Tuning a nanobody against a bacterial acyl-CoA thioester hydrolase

Our target is a bacterial acyl-CoA thioester hydrolase, a type of enzyme that splits acyl-CoA into a free acid and coenzyme A. The site brings together a short strand, a helix that runs into a loop, and the C-terminal helix, where hydrophobic side chains lie among charged ones.

Here is the target sequence: MTDTSTDLPGLDDFPARSRDKLRYGDTDRQGHVNNAVFSTLLETGRVELLYPGDGTTMSDEGAAWVIVRIELDLVGEITWPGSVDIGTRVAKVGRSSVTMQQGLFQDGRAVARATTVIVQMDDKTRGSRPLSEELAERFRALQG

And here is our starting nanobody: EVQLVESGGGLVQAGGSLRLSCVASGISLSNRFLAWYRQPPGNERDWVATISPRGPTYADSVKGRFTVSRDNAKNTLYLQMNSLEPEDTATYYCWDYSERIWGQGTLVTVSS

Predicted complex (target, then binder):
């Protein structure tokens, strides 16, 4: 049981971290990053956790990940130029699903928080597919 | 500059043991999420084990034979590999989830 609601996760509270460089085209007329870009940045974090980029994957053969829920809190503005740090952790491992928690940070300041639920879907049947035991263990290893 | 450097690989007969080391510089390994992966010749890199503040987790293929640990004083992650099988032949890599970096790898060859 936690008895404090004032502790906000910082970037160091996330086991998996990514960084994405902002493009000038991401900005609006006022120089602020468009709200749609927040989703793209969060996707970078999820994709880099699921596919580290060297032939490894966190997926079962013949399956794909589908987002079924996103809860996003916009808590600050992102400005160009610069980069955004992205923290990703696993909050819950379900039978066919994984709940992820993410944070976006610019220069150490939180600018967004998100909770995302992804579901493993069989490529052929298009139905949900239970995680293999090993895949579920890999995700549980990343619970923070 | 953050670096991970693996060592301890080599040729060993089936049933033998090796201990791999991954020495970190530029970061402290204390309380980090770290992993060992391996890449068999001609194949994709496979997850072997993760160590976190909550403790270690292992792939089914290595449970009971491999032990991951860390030594904070030496800033080193270890993989103790016992009862080695030819199927364990691979280049072994350490991985840090927060910096998203790999080491260069260390080759383990298990002969029958």
């Amino acid at each position: 049981m936690t008895d404090t609601s004032t502790d906000l996760p910082g970037l160091d509270d996330f086991p998996a971290r990514s960084r994405d460089k902002l493009r000038y085209g991401d900005t609006d007329r006022q120089g602020h990053v468009n709200n749609a870009v927040f989703s793209t940045l969060l996707e970078t974090g999820r994709v880099e956790l699921l596919y580290p980029g060297d032939g490894t994957t966190m997926s079962d053969e013949g399956a794909a990940w589908v987002i079924v829920r996103i809860e996003l809190d916009l808590v600050g503005e992102i400005t160009w130029p610069g980069s955004v740090d992205i923290g990703t952790r696993v909050a819950k491992v379900g039978r066919s699903s994984v709940t992820m928690q993410q944070g976006l940070f610019q220069d150490g300041r939180a600018v967004a928080r998100a909770t995302t639920v992804i579901v493993q879907m069989d490529d052929k049947t298009r139905g949900s597919r239970p995680l293999s035991e090993e895949l579920a263990e890999r995700f549980r290893a990343l619970q923070g | 500059e953050v670096q991970l450097v693996e060592s301890g690989g080599g040729l060993v007969q089936a049933g033998g043991s090796l201990r791999l080391s991954c020495v970190a510089s530029g970061i402290s390994l204390s309380n980090r999420f770290l992993a060992w992966y391996r890449q068999p010749p001609g194949n994709e890199r496979d997850w072997v084990a993760t160590i976190s503040p909550r403790g270690p987790t292992y792939a089914d293929s290595v449970k009971g034979r491999f032990t991951v640990s860390r030594d904070n004083a030496k800033n080193t992650l270890y993989l103790q590999m016992n009862s080695l099988e030819p199927e364990d032949t691979a280049t072994y890599y350490c991985w840090d989830y927060s910096e998203r970096i790999w080491g260069q790898g260390t080759l383990v060859t298990v002969s029958s």

Residues are numbered sequentially along each chain, not by an antibody scheme, and belong to the nanobody unless marked as the target's. Every structure and binding effect here is computed, not measured.

At the start, Phe33 in CDR1 and Tyr97 in CDR3 meet target Leu142, while Thr50 and Thr57 in CDR2 rest on target Ala141. Arg100 in CDR3 forms a salt bridge with target Glu48, and framework Arg45 forms another with target Asp54. Each variant is built on the best design so far and compared with it.

1. We begin with Gly55Arg in CDR2, which is predicted to be deleterious. The glycine has no lasting contact with the target, and with arginine the nanobody cannot be placed reliably, so the contacts offer no explanation. We keep the starting design.

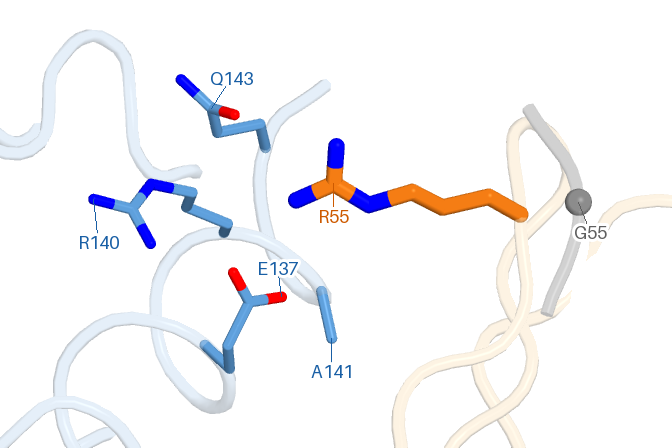
Gly55Arg near target Glu137, Arg140, Ala141 and Gln143, with the old side chain in gray, the new one in orange and target residues in blue. These views use one predicted model apiece and draw its polar contacts as dashes; the text follows the consensus of the predictions, so the two can differ.

2. With Tyr97Trp and Arg100Gly in CDR3, the modelled interaction gets much weaker, and no trustworthy complex emerges. Glycine cannot replace the salt bridge to target Glu48, and tryptophan may crowd target Leu142, but we cannot separate the two effects.

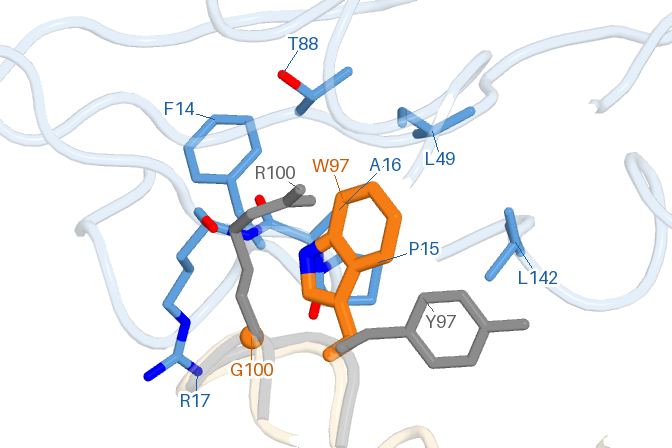
Tyr97Trp and Arg100Gly laid onto the earlier design's pose, near target Pro15, Arg17, Leu49 and Leu142.

3. Pairing Gly55Arg with Thr57Val in CDR2 is expected to enhance affinity greatly. Arg55 now forms a salt bridge with target Glu137, and Val57 keeps the contact with target Ala141. Since arginine alone fares badly, valine makes the difference in this pair, perhaps because a methyl suits the alanine better than a hydroxyl does. We carry both swaps forward.

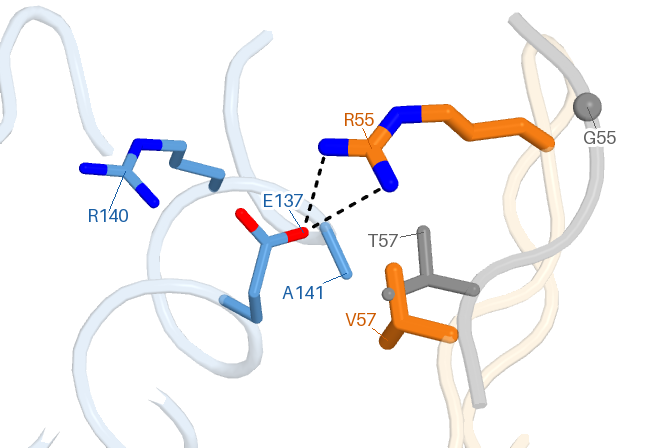
Thr57Val and Gly55Arg beside target Glu137, Arg140 and Ala141.

4. Next come Val57Thr in CDR2 and Arg100Lys in CDR3, together predicted to be strongly deleterious. The binding geometry becomes uncertain. Threonine returns a polar group to the spot facing target Ala141, and lysine may not reproduce arginine's hold on both the side chain and backbone of target Glu48. Either could be responsible.

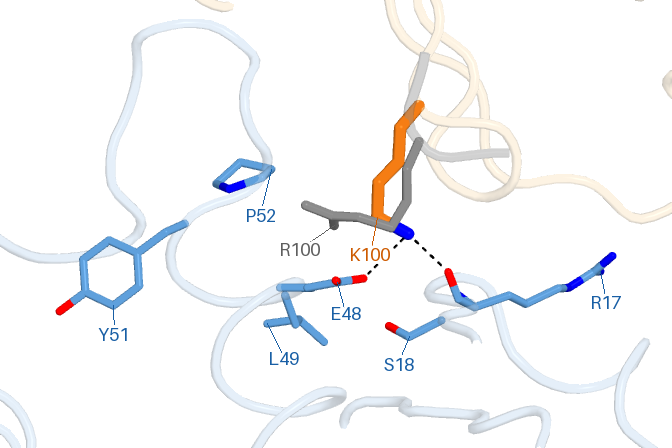
Arg100Lys with target Arg17, Ser18 and Glu48.

5. Trp95Ile, at the base of CDR3, is expected to reduce affinity sharply. Tryptophan lies against target Pro52, whereas the isoleucine variant finds no convincing placement. Proline rings often sit well on aromatic faces, which a smaller, branched side chain probably cannot imitate.

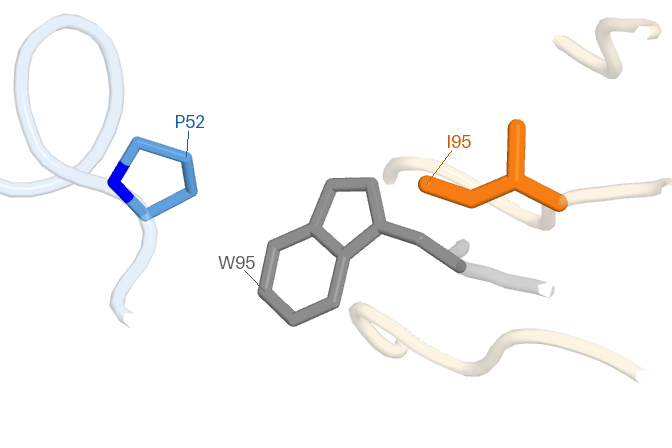
Trp95Ile next to target Pro52.

6. Combine Phe33Tyr in CDR1 with Arg100Glu in CDR3, and the modelled interaction gets far weaker. Without a dependable structure, we reason from the old contacts. Glutamate would face the like charge of target Glu48, and tyrosine would bring a hydroxyl to the nonpolar patch of target Pro15, Ala141 and Leu142.

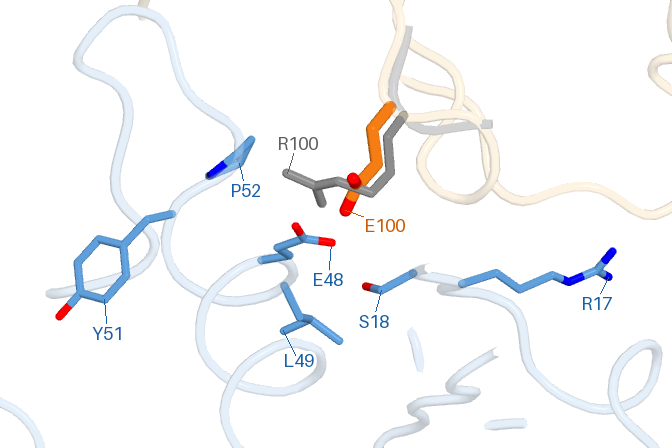
Arg100Glu superimposed on the earlier design's pose, near target Arg17, Ser18 and Glu48.

7. Pro56Thr in CDR2 is predicted to be beneficial. Neither residue holds a contact with the target, but the neighbours respond: Ser52 gains a hydrogen bond to the backbone of target Ala141, and Arg55 settles against target Arg140 despite their like charges. Removing proline may let the loop adjust. This becomes the best design so far.

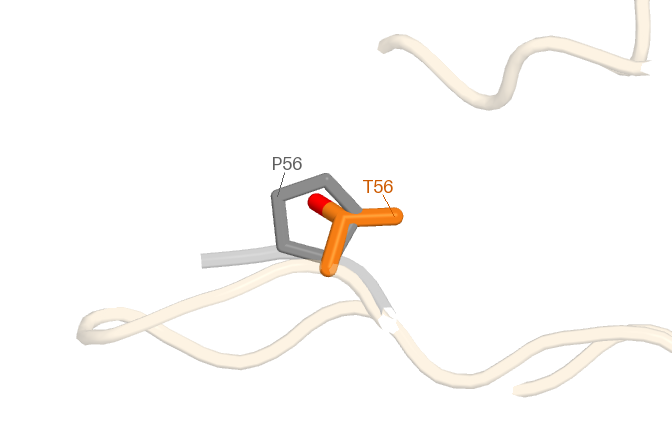
Pro56Thr, with no target residue close enough to draw.

8. For Phe33Ile in CDR1 with Arg100Tyr in CDR3, we see a large drop in predicted affinity. Isoleucine keeps target Pro15 and Leu142 but loses target Ala141. Tyrosine hydrogen-bonds to the backbone of target Tyr51 and Gly53, giving up the salt bridge to target Glu48 and the contact with target Arg17. The new bonds apparently do not cover the losses.

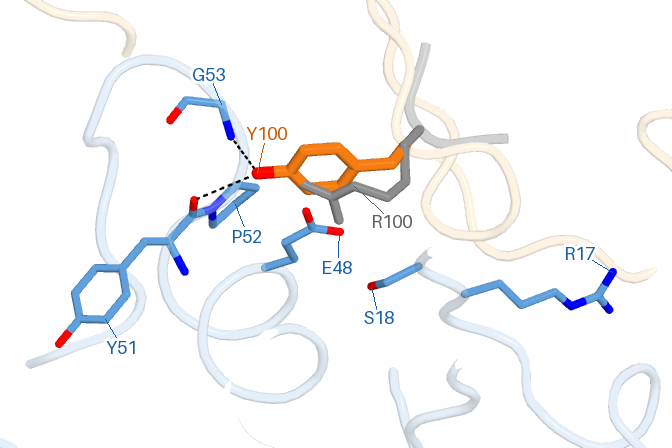
Arg100Tyr among target Arg17, Glu48, Tyr51 and Gly53.

9. Val57Lys in CDR2 is predicted to be highly deleterious. Valine nestles against target Glu137 and Ala141, and with lysine the complex is poorly defined. Although the glutamate offers an opposite charge, this spot seems to prefer a compact, nonpolar group.

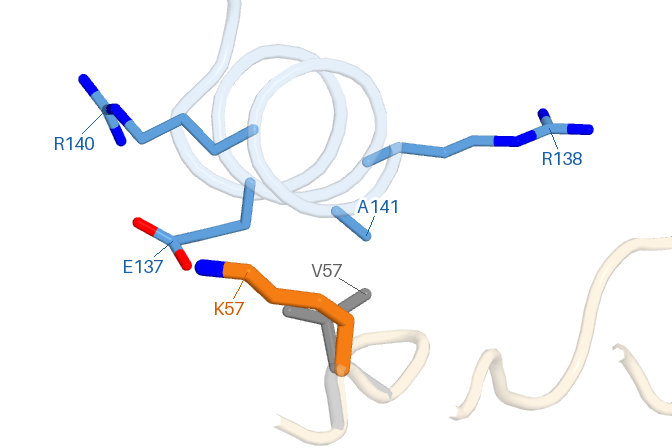
Val57Lys laid onto the earlier design's pose, by target Glu137, Arg138, Arg140 and Ala141.

10. With Phe33Val in CDR1 and Ser98Ala in CDR3, the modelled interaction gets stronger. Valine still touches target Pro15 and Leu142, though no longer target Ala141, and alanine keeps the backbone hydrogen bond to target Pro15. Tyr97 gains contact with target Ala16, while Arg55 loses its salt bridge. The smaller side chains may let CDR3 sit closer to the strand, but neither earns the credit alone. We keep both.

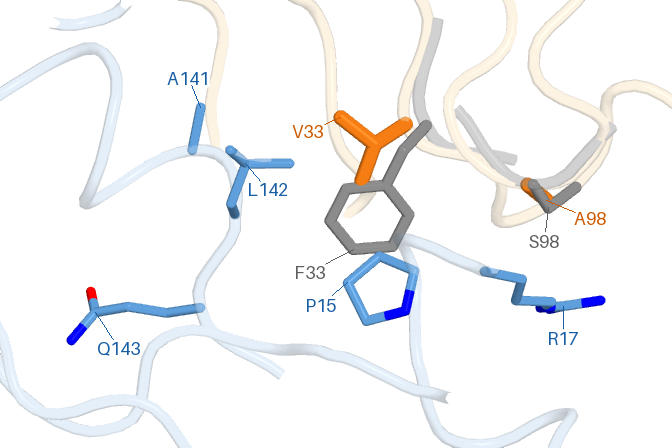
Phe33Val and Ser98Ala with target Pro15, Arg17, Ala141 and Leu142.

11. Arg54Lys in CDR2 is predicted to be neutral. Arginine only grazes target Gly144, and lysine makes no persistent contact. Arg55 regains its salt bridge to target Glu137 without evident benefit, so we do not adopt the swap.

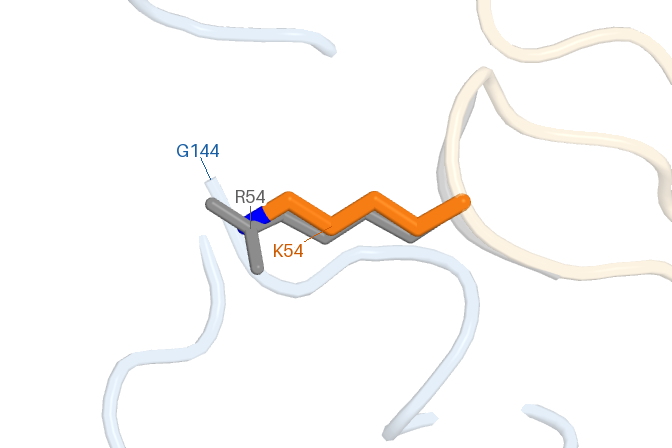
Arg54Lys near target Gly144.

12. Two CDR2 swaps, Thr50Leu and Arg55Asp, are expected to reduce affinity substantially. Leucine still meets target Ala141, but aspartate hardly reaches target Arg140 and Ala141, where arginine lay against both. Framework Tyr37 also loses a hydrogen bond to target Arg138. Lost reach or added bulk could be the cause.

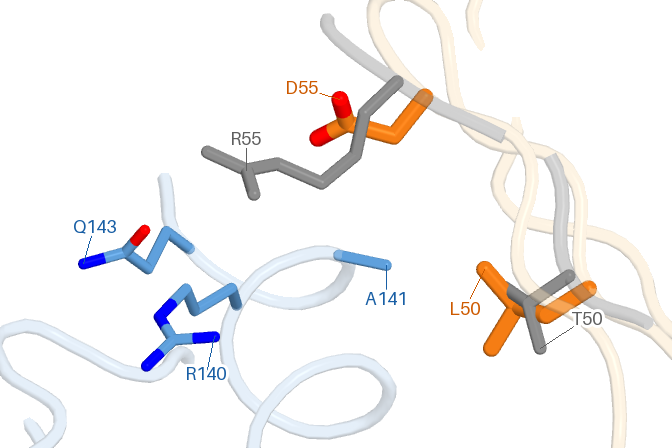
Arg55Asp and Thr50Leu beside target Arg140, Ala141 and Gln143.

13. Arg54Lys with Thr56Lys, both in CDR2, leaves the modelled interaction about the same. Neither lysine engages the target, which fits how little their predecessors touch it. Nearby, Arg55 trades its contact with target Ala141 for a hydrogen bond to the backbone of target Arg140. We stay with variant 10.

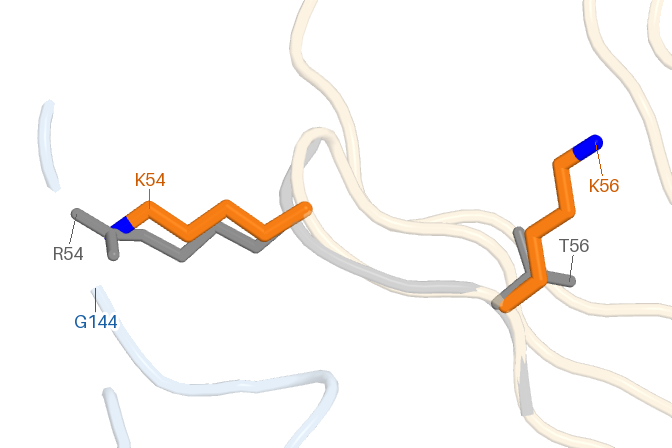
Arg54Lys and Thr56Lys, shown with target Gly144.

14. Val33Ile in CDR1 plus Trp95Ile in CDR3 is predicted to be deleterious. Ile33 keeps valine's partners, but Ile95 only brushes target Pro52, and framework Arg45 loses its salt bridge to target Asp54. Given variant 5, the missing tryptophan is the likelier cause.

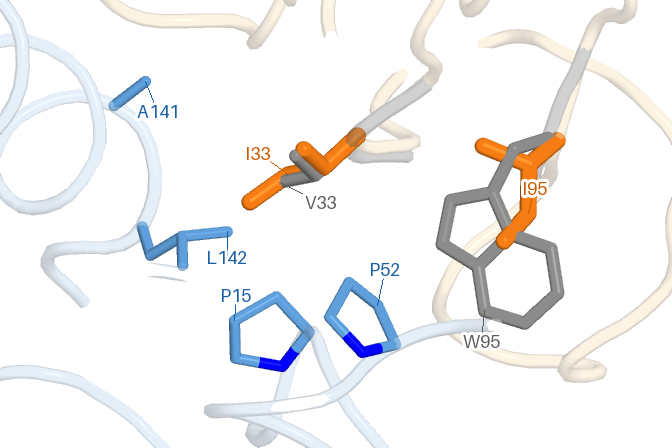
Val33Ile and Trp95Ile with target Pro15, Pro52, Ala141 and Leu142.

15. Tyr97Phe in CDR3 is expected to leave affinity essentially unchanged. Phenylalanine preserves the contacts with target Ala16 and Leu142 and the backbone hydrogen bond with target Arg17. The hydroxyl therefore looks dispensable, though the best design so far retains it.

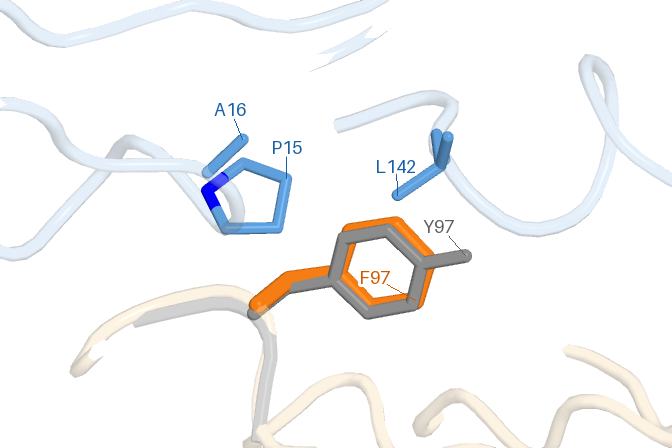
Tyr97Phe beside target Pro15, Ala16 and Leu142.

16. For Ser52Ala in CDR2, the prediction is neutral. By now serine makes only glancing contact with target Ala141. Alanine sits more snugly against it, but the difference is apparently too small to matter, and serine stays.

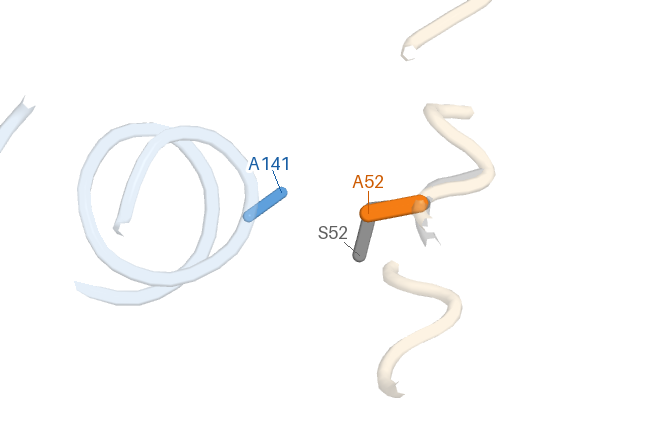
Ser52Ala next to target Ala141.

17. With Val33Leu in CDR1 and Ser52Arg in CDR2, the modelled interaction weakens markedly. Leucine keeps target Pro15 and Leu142. Arg52 hydrogen-bonds to the backbone of target Gln143, but Arg55 comes away from target Ala141. One or both larger side chains may push the loops out of place.

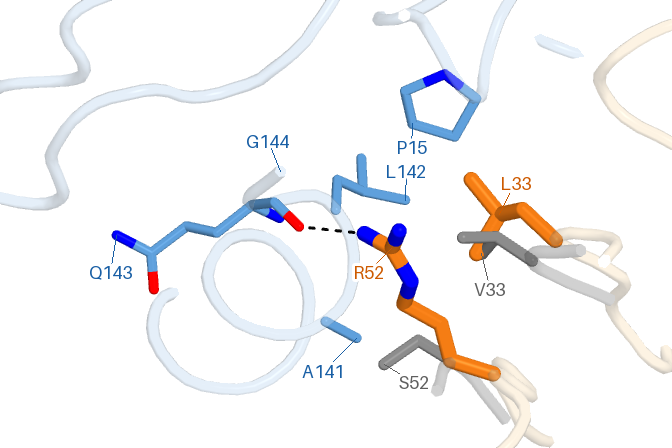
Val33Leu and Ser52Arg among target Pro15, Ala141, Leu142 and Gln143.

18. Ser30Glu and Asn31Gly in CDR1 are together predicted to be neutral. Neither position makes a sustained contact before or after, which probably explains the tolerance. We leave both swaps behind.

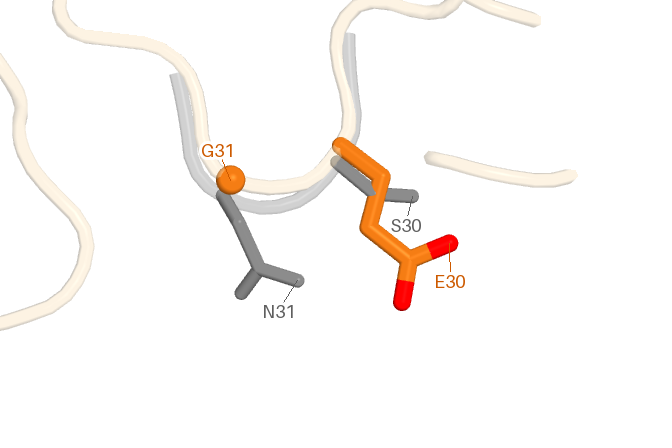
Ser30Glu and Asn31Gly, with no target residue near enough to show.

The best design overall is variant 10, carrying Phe33Val, Gly55Arg, Pro56Thr, Thr57Val and Ser98Ala. It is predicted to bind far better than the starting nanobody, and its interface is modelled with confidence.

Here is its sequence: EVQLVESGGGLVQAGGSLRLSCVASGISLSNRVLAWYRQPPGNERDWVATISPRRTVYADSVKGRFTVSRDNAKNTLYLQMNSLEPEDTATYYCWDYAERIWGQGTLVTVSS

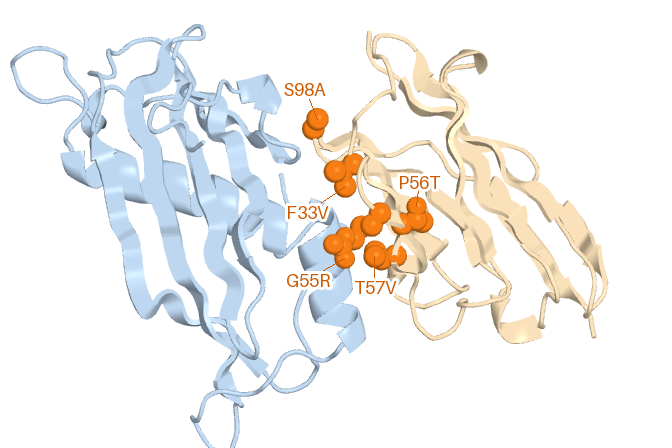
The final complex, with the target in pale blue, the nanobody in pale orange and the side chains that differ from the start as orange spheres.

So what does this target want? In CDR3, the predictions favor tryptophan at 95 against target Pro52, tyrosine or phenylalanine at 97 against target Ala16 and Leu142, and arginine at 100 to pair with target Glu48. They also favor the combination of valine at 33 and alanine at 98, both beside target Pro15.

In CDR2, they favor a compact, nonpolar valine at 57 and a long arginine at 55 against the target's C-terminal helix, with threonine or lysine rather than proline between them. Framework Tyr37, Arg45, Trp47, Asp60 and Trp102 complete the interface around target Asp54, Glu134 and Arg138, although no variant tests them. Positions 30, 31 and 54 tolerate the swaps tried.

The predictions argue most directly against lysine at 57, isoleucine at 95, and arginine at 55 without valine at 57. They also discourage replacing Arg100, putting aspartate at 55, or adding bulk at 50 or 52, with the caution that each of those changes comes paired with a second swap.